The surface at issue is a stretch of β-strands and adjoining loops that takes in both ends of the target chain and mixes hydrophobic side chains with polar and charged ones. It belongs to small ribosomal subunit protein uS17 from Katanobacteria, and the binder is an antibody Fv with a heavy chain (HC) and a light chain (LC).

Target sequence: MAKQITGTILSKSGEHTVTVGVDVMKIHPRYKKRYTRVTKYHVHDFSGTSQVGDVVTIIETRPISKTKKWIIVEKT

Starting design: VH: EVQLVESGGGLVQPGGSLRLSCAASGYISGLSLVHWVRQAPGKGLEWIGGIVPYYGTTIFSPKFKGRFTISADTSKNTAYLQMNSLRAEDTAVYYCARGGQGTPMAYWGQGTLVTVSS VL: DIQMTQSPSSLSASVGDRVTITCRASSSSIHIIVHWYQQKPGKAPKLLIYSNNKLQSGVPSRFSGSRSGTDFTLTISSLQPEDFATYYCQQNFFLYTFGQGTKVEIK

Modelled complex:
Amino acid sequence: MAKQITGTILSKSGEHTVTVGVDVMKIHPRYKKRYTRVTKYHVHDFSGTSQVGDVVTIIETRPISKTKKWIIVEKT
Amino acid sequence: EVQLVESGGGLVQPGGSLRLSCAASGYISGLSLVHWVRQAPGKGLEWIGGIVPYYGTTIFSPKFKGRFTISADTSKNTAYLQMNSLRAEDTAVYYCARGGQGTPMAYWGQGTLVTVSS
Amino acid sequence: DIQMTQSPSSLSASVGDRVTITCRASSSSIHIIVHWYQQKPGKAPKLLIYSNNKLQSGVPSRFSGSRSGTDFTLTISSLQPEDFATYYCQQNFFLYTFGQGTKVEIK
Repeated sequence: MAKQITGTILSKSGEHTVTVGVDVMKIHPRYKKRYTRVTKYHVHDFSGTSQVGDVVTIIETRPISKTKKWIIVEKT
Repeated sequence: EVQLVESGGGLVQPGGSLRLSCAASGYISGLSLVHWVRQAPGKGLEWIGGIVPYYGTTIFSPKFKGRFTISADTSKNTAYLQMNSLRAEDTAVYYCARGGQGTPMAYWGQGTLVTVSS
Repeated sequence: DIQMTQSPSSLSASVGDRVTITCRASSSSIHIIVHWYQQKPGKAPKLLIYSNNKLQSGVPSRFSGSRSGTDFTLTISSLQPEDFATYYCQQNFFLYTFGQGTKVEIK
């Protein structure tokens, strides 16, 4: 099953390469306080038009390069 | 201007199979999702799944995984919904939808009716 | 596995009334994005509001969207006769999930 998630572009390292972040709220098992953990994804942007701060939907696919196996499929 | 047209709906007996088509005219990137959404008579919208046509990558609602398959033919600008072992509860209007630039599911077809009845 | 609980299921209102429809997400993730659709009888859904509060091109400005916590709201500031329809919210943070719909009837 292919994975799909929506997150925010945190950085752009090339015309077609972005890092997308997804914040996950967790409860620390020891302290019982909430904290946020950011999962980062290396994502291919075929359009090359995405910018930091854009909200994007990404889907896992066959690797495009050694570190990129996610593609942008929708921008919002 | 982008237009989507579903076809292939009709009357089918329980246990039967049917393949729906979603043909697009105008330009839409083969890297954007094509979604399938259904609506039973008098009921709400239900997302089935989608496909990225150029990659063939599919995603599904857990409810429909294993019951339906989605494929695409980029040379025909067409996506397909293959439905097998149909039941009465699969009676619905089936829509395809695609995102526009910066908008999700901005383009919808008119729908095609599937009736599963003895 | 994100559920969208839409309320009310139906309402009746007069032309000119302010109408509010709410969807509540089962998750509090800040990345939840909600879109709103209008569907008239016998027609495909039409996108009204995307990304919580952005108005789709060609949609009248009496429609607006907002978010407070896990509550996402569609507001019609002054109901018109052509607004008789069913309205759906839809999230796409994880997979795609529609609310069950709100039927708006004009008195």

Residues are numbered sequentially along each chain, without an antibody numbering scheme. All structures and binding outcomes here come from computation, not measurement. The starting design, which has no reliably modelled position on the target, serves as the current lead until a variant improves on it.

What happens when LC Phe93→Tyr and LC Phe94→Tyr add hydroxyls to CDR-L3?

Prediction: The pair is predicted to weaken binding. Neither design settles into a dependable pose, so contacts cannot explain the difference.

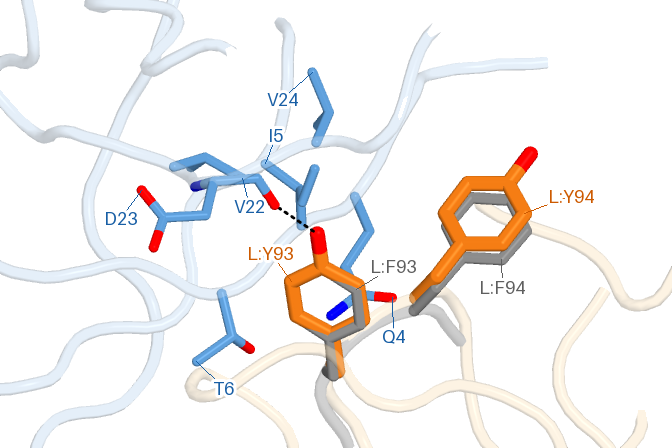
LC Phe93→Tyr and Phe94→Tyr with target Gln4 to Thr6 and Val22 to Val24; old side chains are gray, new ones orange and target residues blue. Each close-up shows one of several predicted models, with close polar atoms joined by dashes; the text goes by what most predictions agree on, which may be fewer bonds.

How does HC Val52→Ile in CDR-H2 fare together with LC Ser29→Gly in CDR-L1?

Prediction: Predicted affinity falls. One mutation adds bulk and the other frees the backbone, but the placement stays uncertain and neither can be singled out.

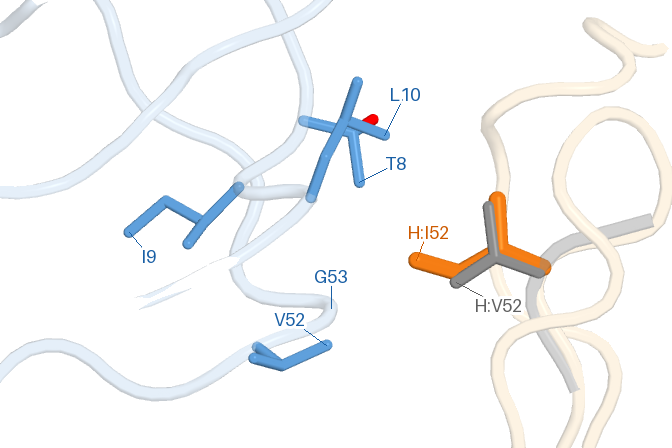
HC Val52→Ile, the old binder laid onto the new pose, with target Thr8, Ile9, Leu10, Val52 and Gly53.

What does an aromatic ring do in CDR-L3, with LC Leu95→Phe?

Prediction: This variant is expected to be a weaker binder. With no trustworthy pose before or after, the cause is unknown.

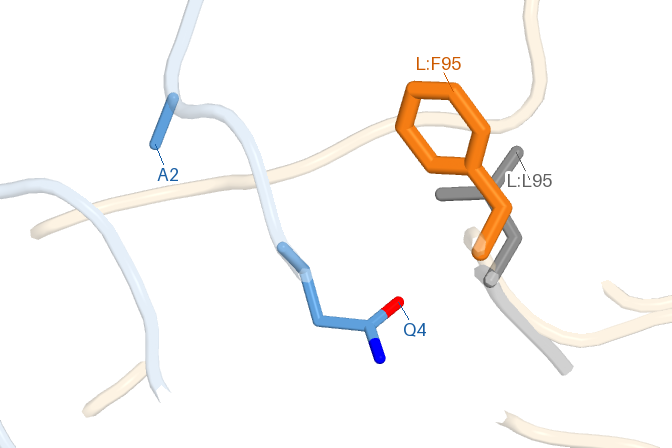
LC Leu95→Phe with target Ala2 and Gln4.

What follows from HC Ser32→Gly in CDR-H1 plus LC Asn92→Val in CDR-L3?

Prediction: The combination is predicted to be deleterious. Both mutations remove hydrogen-bonding groups, but the binder's position is still too doubtful to identify any lost bond.

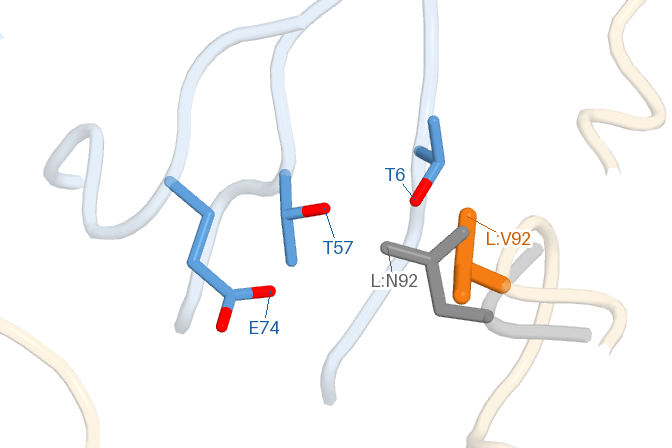
LC Asn92→Val with target Thr6, Thr57 and Glu74.

What if CDR-H2 loses a hydroxyl through HC Tyr55→Phe?

Prediction: The mutation is predicted to strengthen binding, and this design becomes the current lead. A well-defined pose now emerges. HC Phe55 nestles among target Phe46, Thr61, Arg62, Ile64 and Ile71, and its backbone hydrogen-bonds to Arg62. This largely hydrophobic patch probably suits a plain ring, since burying a hydroxyl without a partner is costly.

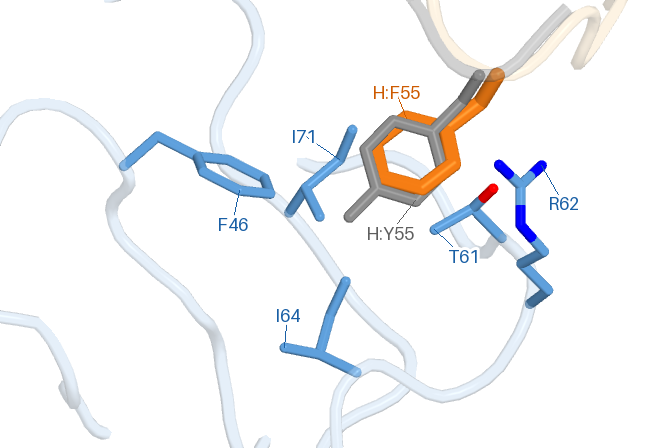
HC Tyr55→Phe with target Phe46, Thr61, Arg62, Ile64 and Ile71.

How does LC Phe94→Ile, trading a ring for a branched chain, affect CDR-L3?

Prediction: Predicted affinity rises, and the mutation is carried forward. Phenylalanine only grazes target Gln4, whereas isoleucine rests against target Ile5, plausibly a better match of shape and hydrophobicity. Elsewhere, HC Phe60 reaches target Met1 and LC Lys54 hydrogen-bonds to the backbone of target Thr76, while LC Ile33 loses its contact with Thr76.

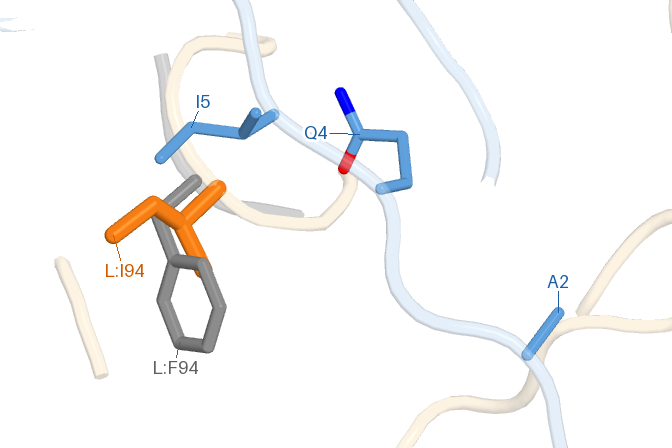
LC Phe94→Ile with target Ala2, Gln4 and Ile5.

What happens if that position turns polar, with LC Ile94→Gln?

Prediction: Glutamine is predicted to impair binding, so isoleucine stays. The new side chain still lies against target Ile5, but an amide is probably a poorer partner for a hydrocarbon. The bond from LC Lys54 to target Thr76 also disappears, although LC Ile30 gains packing with target Asp23.

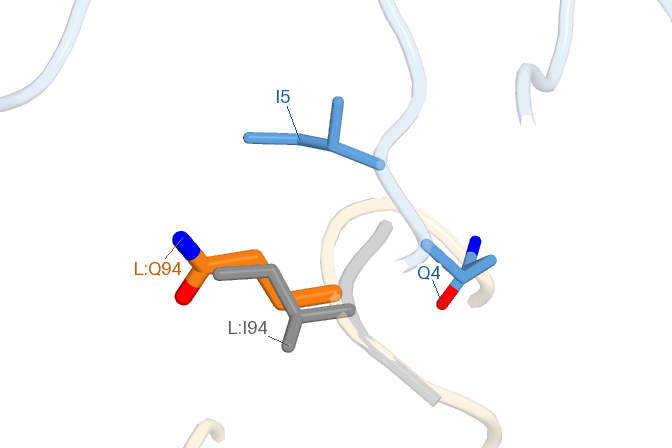
LC Ile94→Gln with target Gln4 and Ile5.

What does LC His31→Lys do in CDR-L1?

Prediction: It is predicted to weaken binding. Histidine sits against target Gly7, Val22 and Asp23 and hydrogen-bonds to the Asp23 backbone. Lysine still touches Asp23 but bonds to target Thr8 instead. LC Phe93 also loses its packing with target Thr6, and heavy-chain contacts rearrange. The long, flexible side chain may fit this strand less well, despite the nearby acid.

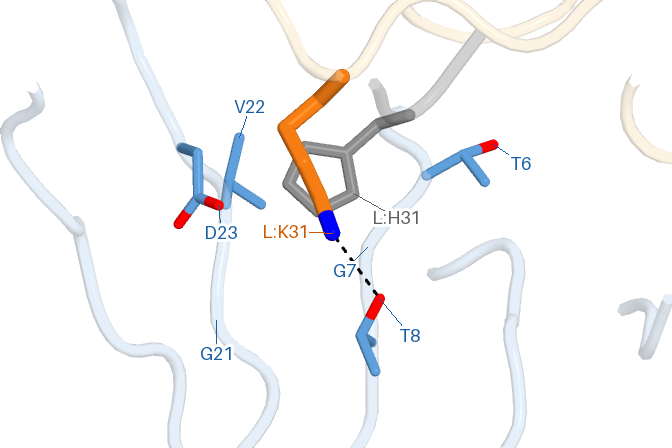
LC His31→Lys with target Thr6, Gly7, Thr8, Val22 and Asp23.

How does CDR-H2 respond to HC Val52→Ile combined with HC Ile59→Thr?

Prediction: Predicted affinity falls sharply, and the pose is no longer reliable. In the current lead, HC Val52 brushes target Ile59, Ile71 and Val73, while HC Ile59 packs against target Ala2, Gln4 and Ile59. Crowding at 52 or lost hydrophobic surface at 59 could be responsible. Val52→Ile has now featured in two unfavorable pairs, but never alone.

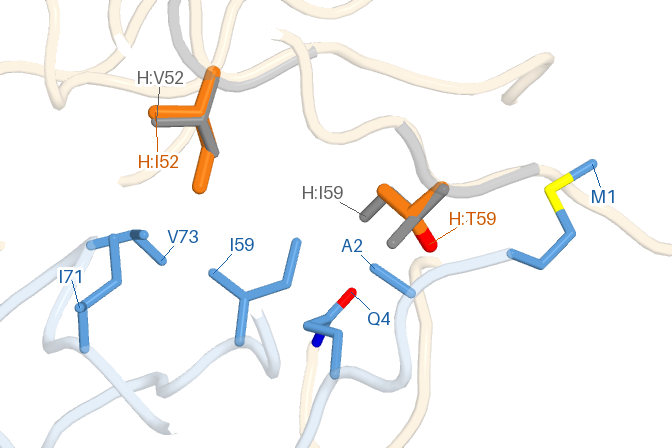
HC Val52→Ile and Ile59→Thr with target Ala2, Gln4, Ile59, Ile71 and Val73.

What comes of a larger side chain in CDR-L1, LC Ser29→Tyr?

Prediction: The result is expected to be a weaker binder. Serine scarcely meets target Asp23, while tyrosine packs against target Val24. However, HC Phe60 leaves target Met1, and the backbone bond to target Lys75 passes from HC Gly102 to HC Thr103. The ring may gain its contact by shifting the whole binder.

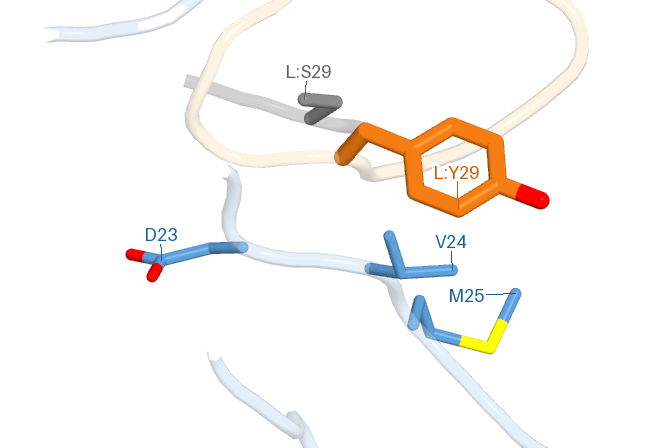
LC Ser29→Tyr with target Asp23, Val24 and Met25.

And a smaller one next door, LC Ile30→Ala?

Prediction: This mutation is predicted to be deleterious. Isoleucine makes only glancing contact with target Asp23, alanine has no lasting contact, and HC Phe60 again loses target Met1. The isoleucine may help shape its loop, though these contacts do not establish that.

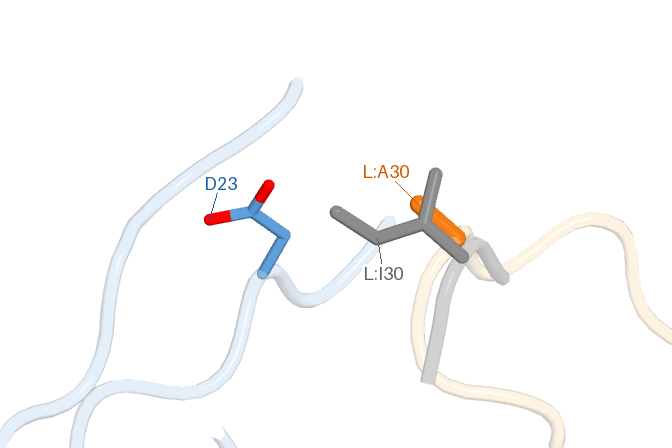
LC Ile30→Ala with target Asp23.

What is the effect of HC Leu31→Tyr in CDR-H1 together with LC Phe93→Thr in CDR-L3?

Prediction: The pair is predicted to improve binding, and both mutations enter the current lead. HC Tyr31 packs against target Phe46, as leucine does. LC Thr93 gives up phenylalanine's packing with target Ile5, Thr6 and Val22 but keeps the backbone bond to Thr6.

Elsewhere, HC Leu33 gains a backbone bond with target Val73, HC Val52 packs against Val73, and HC Thr103 takes over the Lys75 bond from HC Gly102. LC His31 loses its packing with target Val22 and a bond to the Asp23 backbone. The binder may be seating better along the target's last strand, but neither mutation can be credited alone.

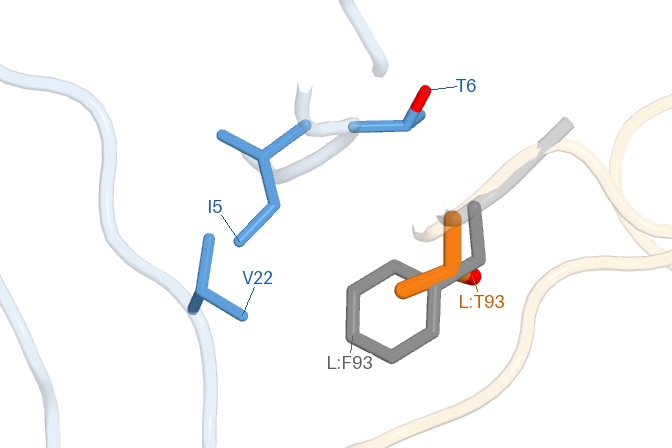
LC Phe93→Thr with target Ile5, Thr6 and Val22.

What if both positions become more hydrophobic, through HC Tyr31→Phe and LC Thr93→Ile?

Prediction: Predicted affinity drops. HC Phe31 still meets target Phe46, and LC Ile93 keeps the backbone bond to target Thr6 while adding packing there. Yet HC Phe55 loses its packing with target Arg62. That loss may outweigh the gain, though which mutation causes it is unresolved.

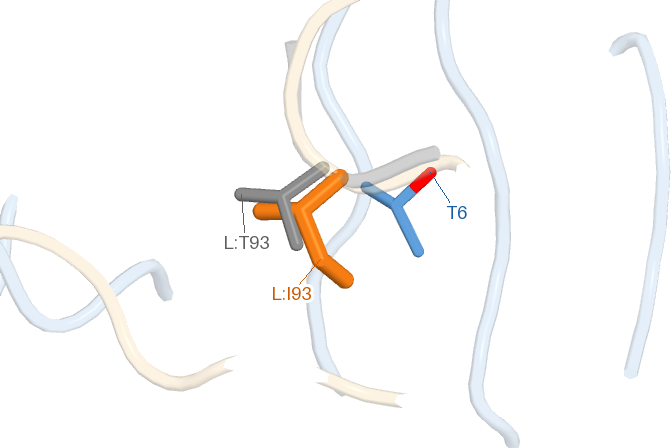
LC Thr93→Ile with target Thr6.

How does CDR-L2 take LC Lys54→Tyr?

Prediction: The exchange is predicted to be neutral, and the current lead stands. By now lysine only skims target Thr76, and tyrosine finds no steady partner, so there is probably little to lose here.

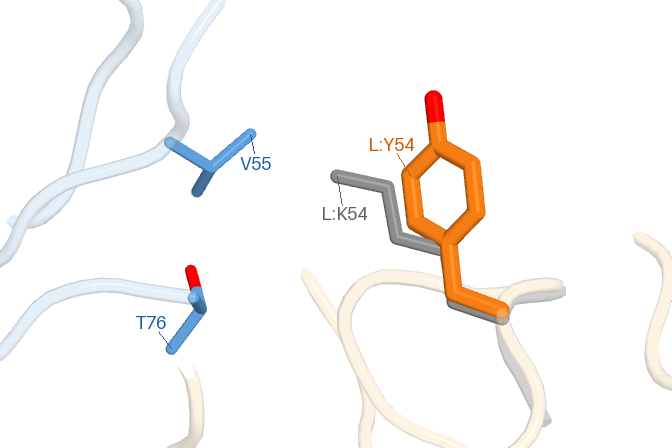
LC Lys54→Tyr with target Val55 and Thr76.

What does shortening a CDR-L1 side chain with LC His31→Ser do?

Prediction: Predicted affinity stays about the same, and histidine is retained. Both residues make a backbone-to-backbone hydrogen bond with target Asp23. In this lead the position seems to work through its main chain, which a small side chain can support.

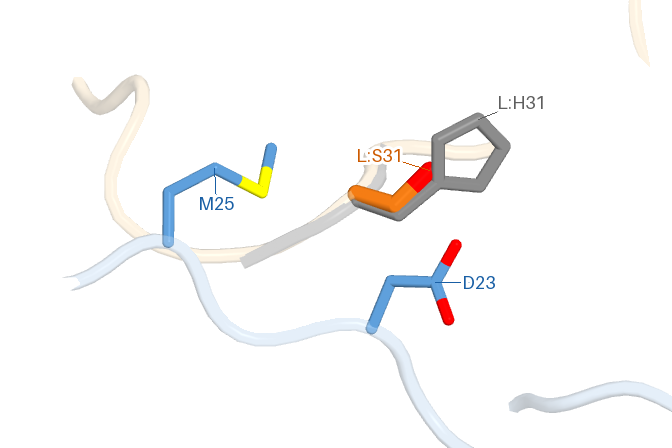
LC His31→Ser with target Asp23 and Met25.

What happens in CDR-H3 with HC Pro104→Thr?

Prediction: The mutation is predicted to be neutral and is not kept. Threonine preserves proline's packing against target Thr76 and adds a hydrogen bond to target Glu74. The cost of shedding water, or the loss of proline's rigidity, may cancel that gain.

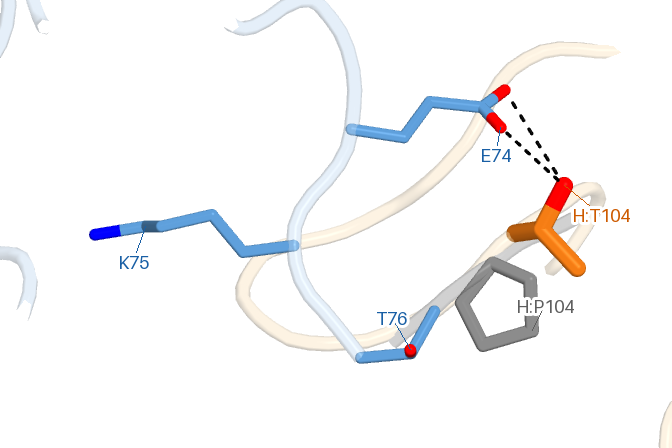
HC Pro104→Thr with target Glu74, Lys75 and Thr76.

How does a small amide compare with a ring, in HC Tyr31→Asn?

Prediction: The variant is expected to bind about as well, and tyrosine stays. Asparagine also rests against target Phe46, which suggests that this contact does not require an aromatic side chain.

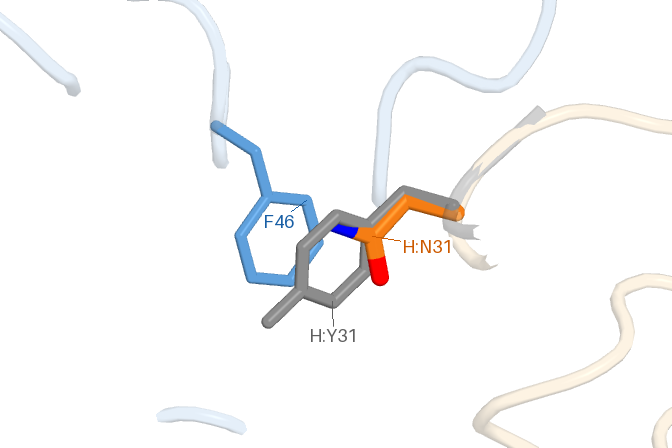
HC Tyr31→Asn with target Phe46.

What results from HC Gly102→Ala in CDR-H3 with LC Asn92→Asp in CDR-L3?

Prediction: The pair is predicted to impair binding severely. Alanine, like glycine, only brushes target Lys75 and Thr76. LC Asp92 keeps the backbone bonds to target Gln4 and Thr6, but loses asparagine's packing with Thr6 and hydrogen bond to target Thr57, and brings a negative charge close to target Glu74. LC Ile30 also loses contact with target Val22. Repulsion is a likely cause, although the alanine's share is not isolated.

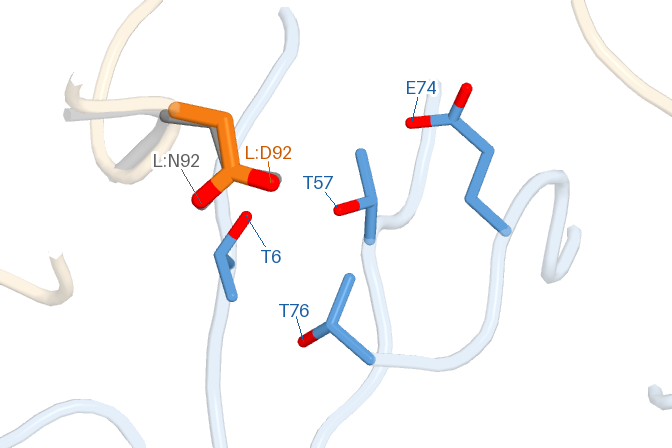
LC Asn92→Asp with target Thr6, Thr57, Glu74 and Thr76.

The best design overall carries HC Leu31→Tyr, HC Tyr55→Phe, LC Phe93→Thr and LC Phe94→Ile. It has a confidently modelled interface and is predicted to bind far better than the start.

Final design: VH: EVQLVESGGGLVQPGGSLRLSCAASGYISGYSLVHWVRQAPGKGLEWIGGIVPYFGTTIFSPKFKGRFTISADTSKNTAYLQMNSLRAEDTAVYYCARGGQGTPMAYWGQGTLVTVSS VL: DIQMTQSPSSLSASVGDRVTITCRASSSSIHIIVHWYQQKPGKAPKLLIYSNNKLQSGVPSRFSGSRSGTDFTLTISSLQPEDFATYYCQQNTILYTFGQGTKVEIK

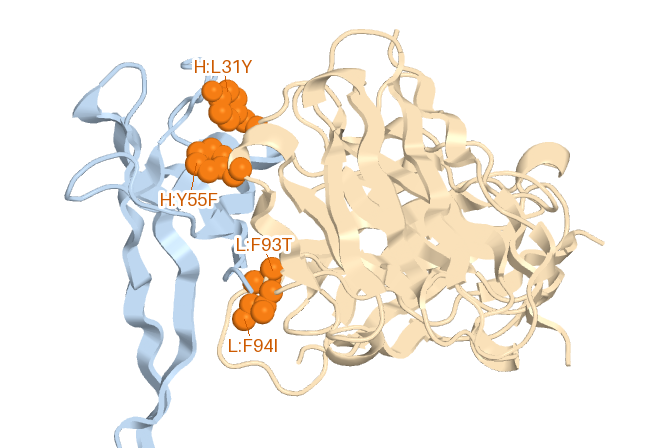
The final complex, with the target pale blue, the binder pale orange and the side chains that differ from the start as orange spheres.

What, then, does this target want? The predictions favor a plain aromatic ring at HC 55, against target Phe46, Ile64 and Ile71, and a branched aliphatic side chain at LC 94, against target Ile5. They favor keeping HC Leu33, Val52 and Ile59 on the surface around target Ile59 and Val73, and LC Ile30 beside target Val22.

Backbone hydrogen bonds carry much of the remaining modelled interface: CDR-L3 to target Gln4 and Thr6, CDR-L1 to Asp23 and Met25, and the heavy chain to Val73 and Lys75. Target Glu74 takes hydrogen bonds from HC His35 and LC Tyr96, and nearby LC 92 appears best served by a neutral amide that bonds to target Thr57. Threonine suffices at LC 93, while HC 31, HC 104 and LC 54 each tolerate a quite different side chain.

The predictions argue against an acid near target Glu74, a polar side chain at LC 94, a hydroxyl on the HC 55 ring, tyrosine at LC 29, alanine at LC 30 and lysine at LC 31. They also suggest that a new contact is worth little if it unsettles those already in place.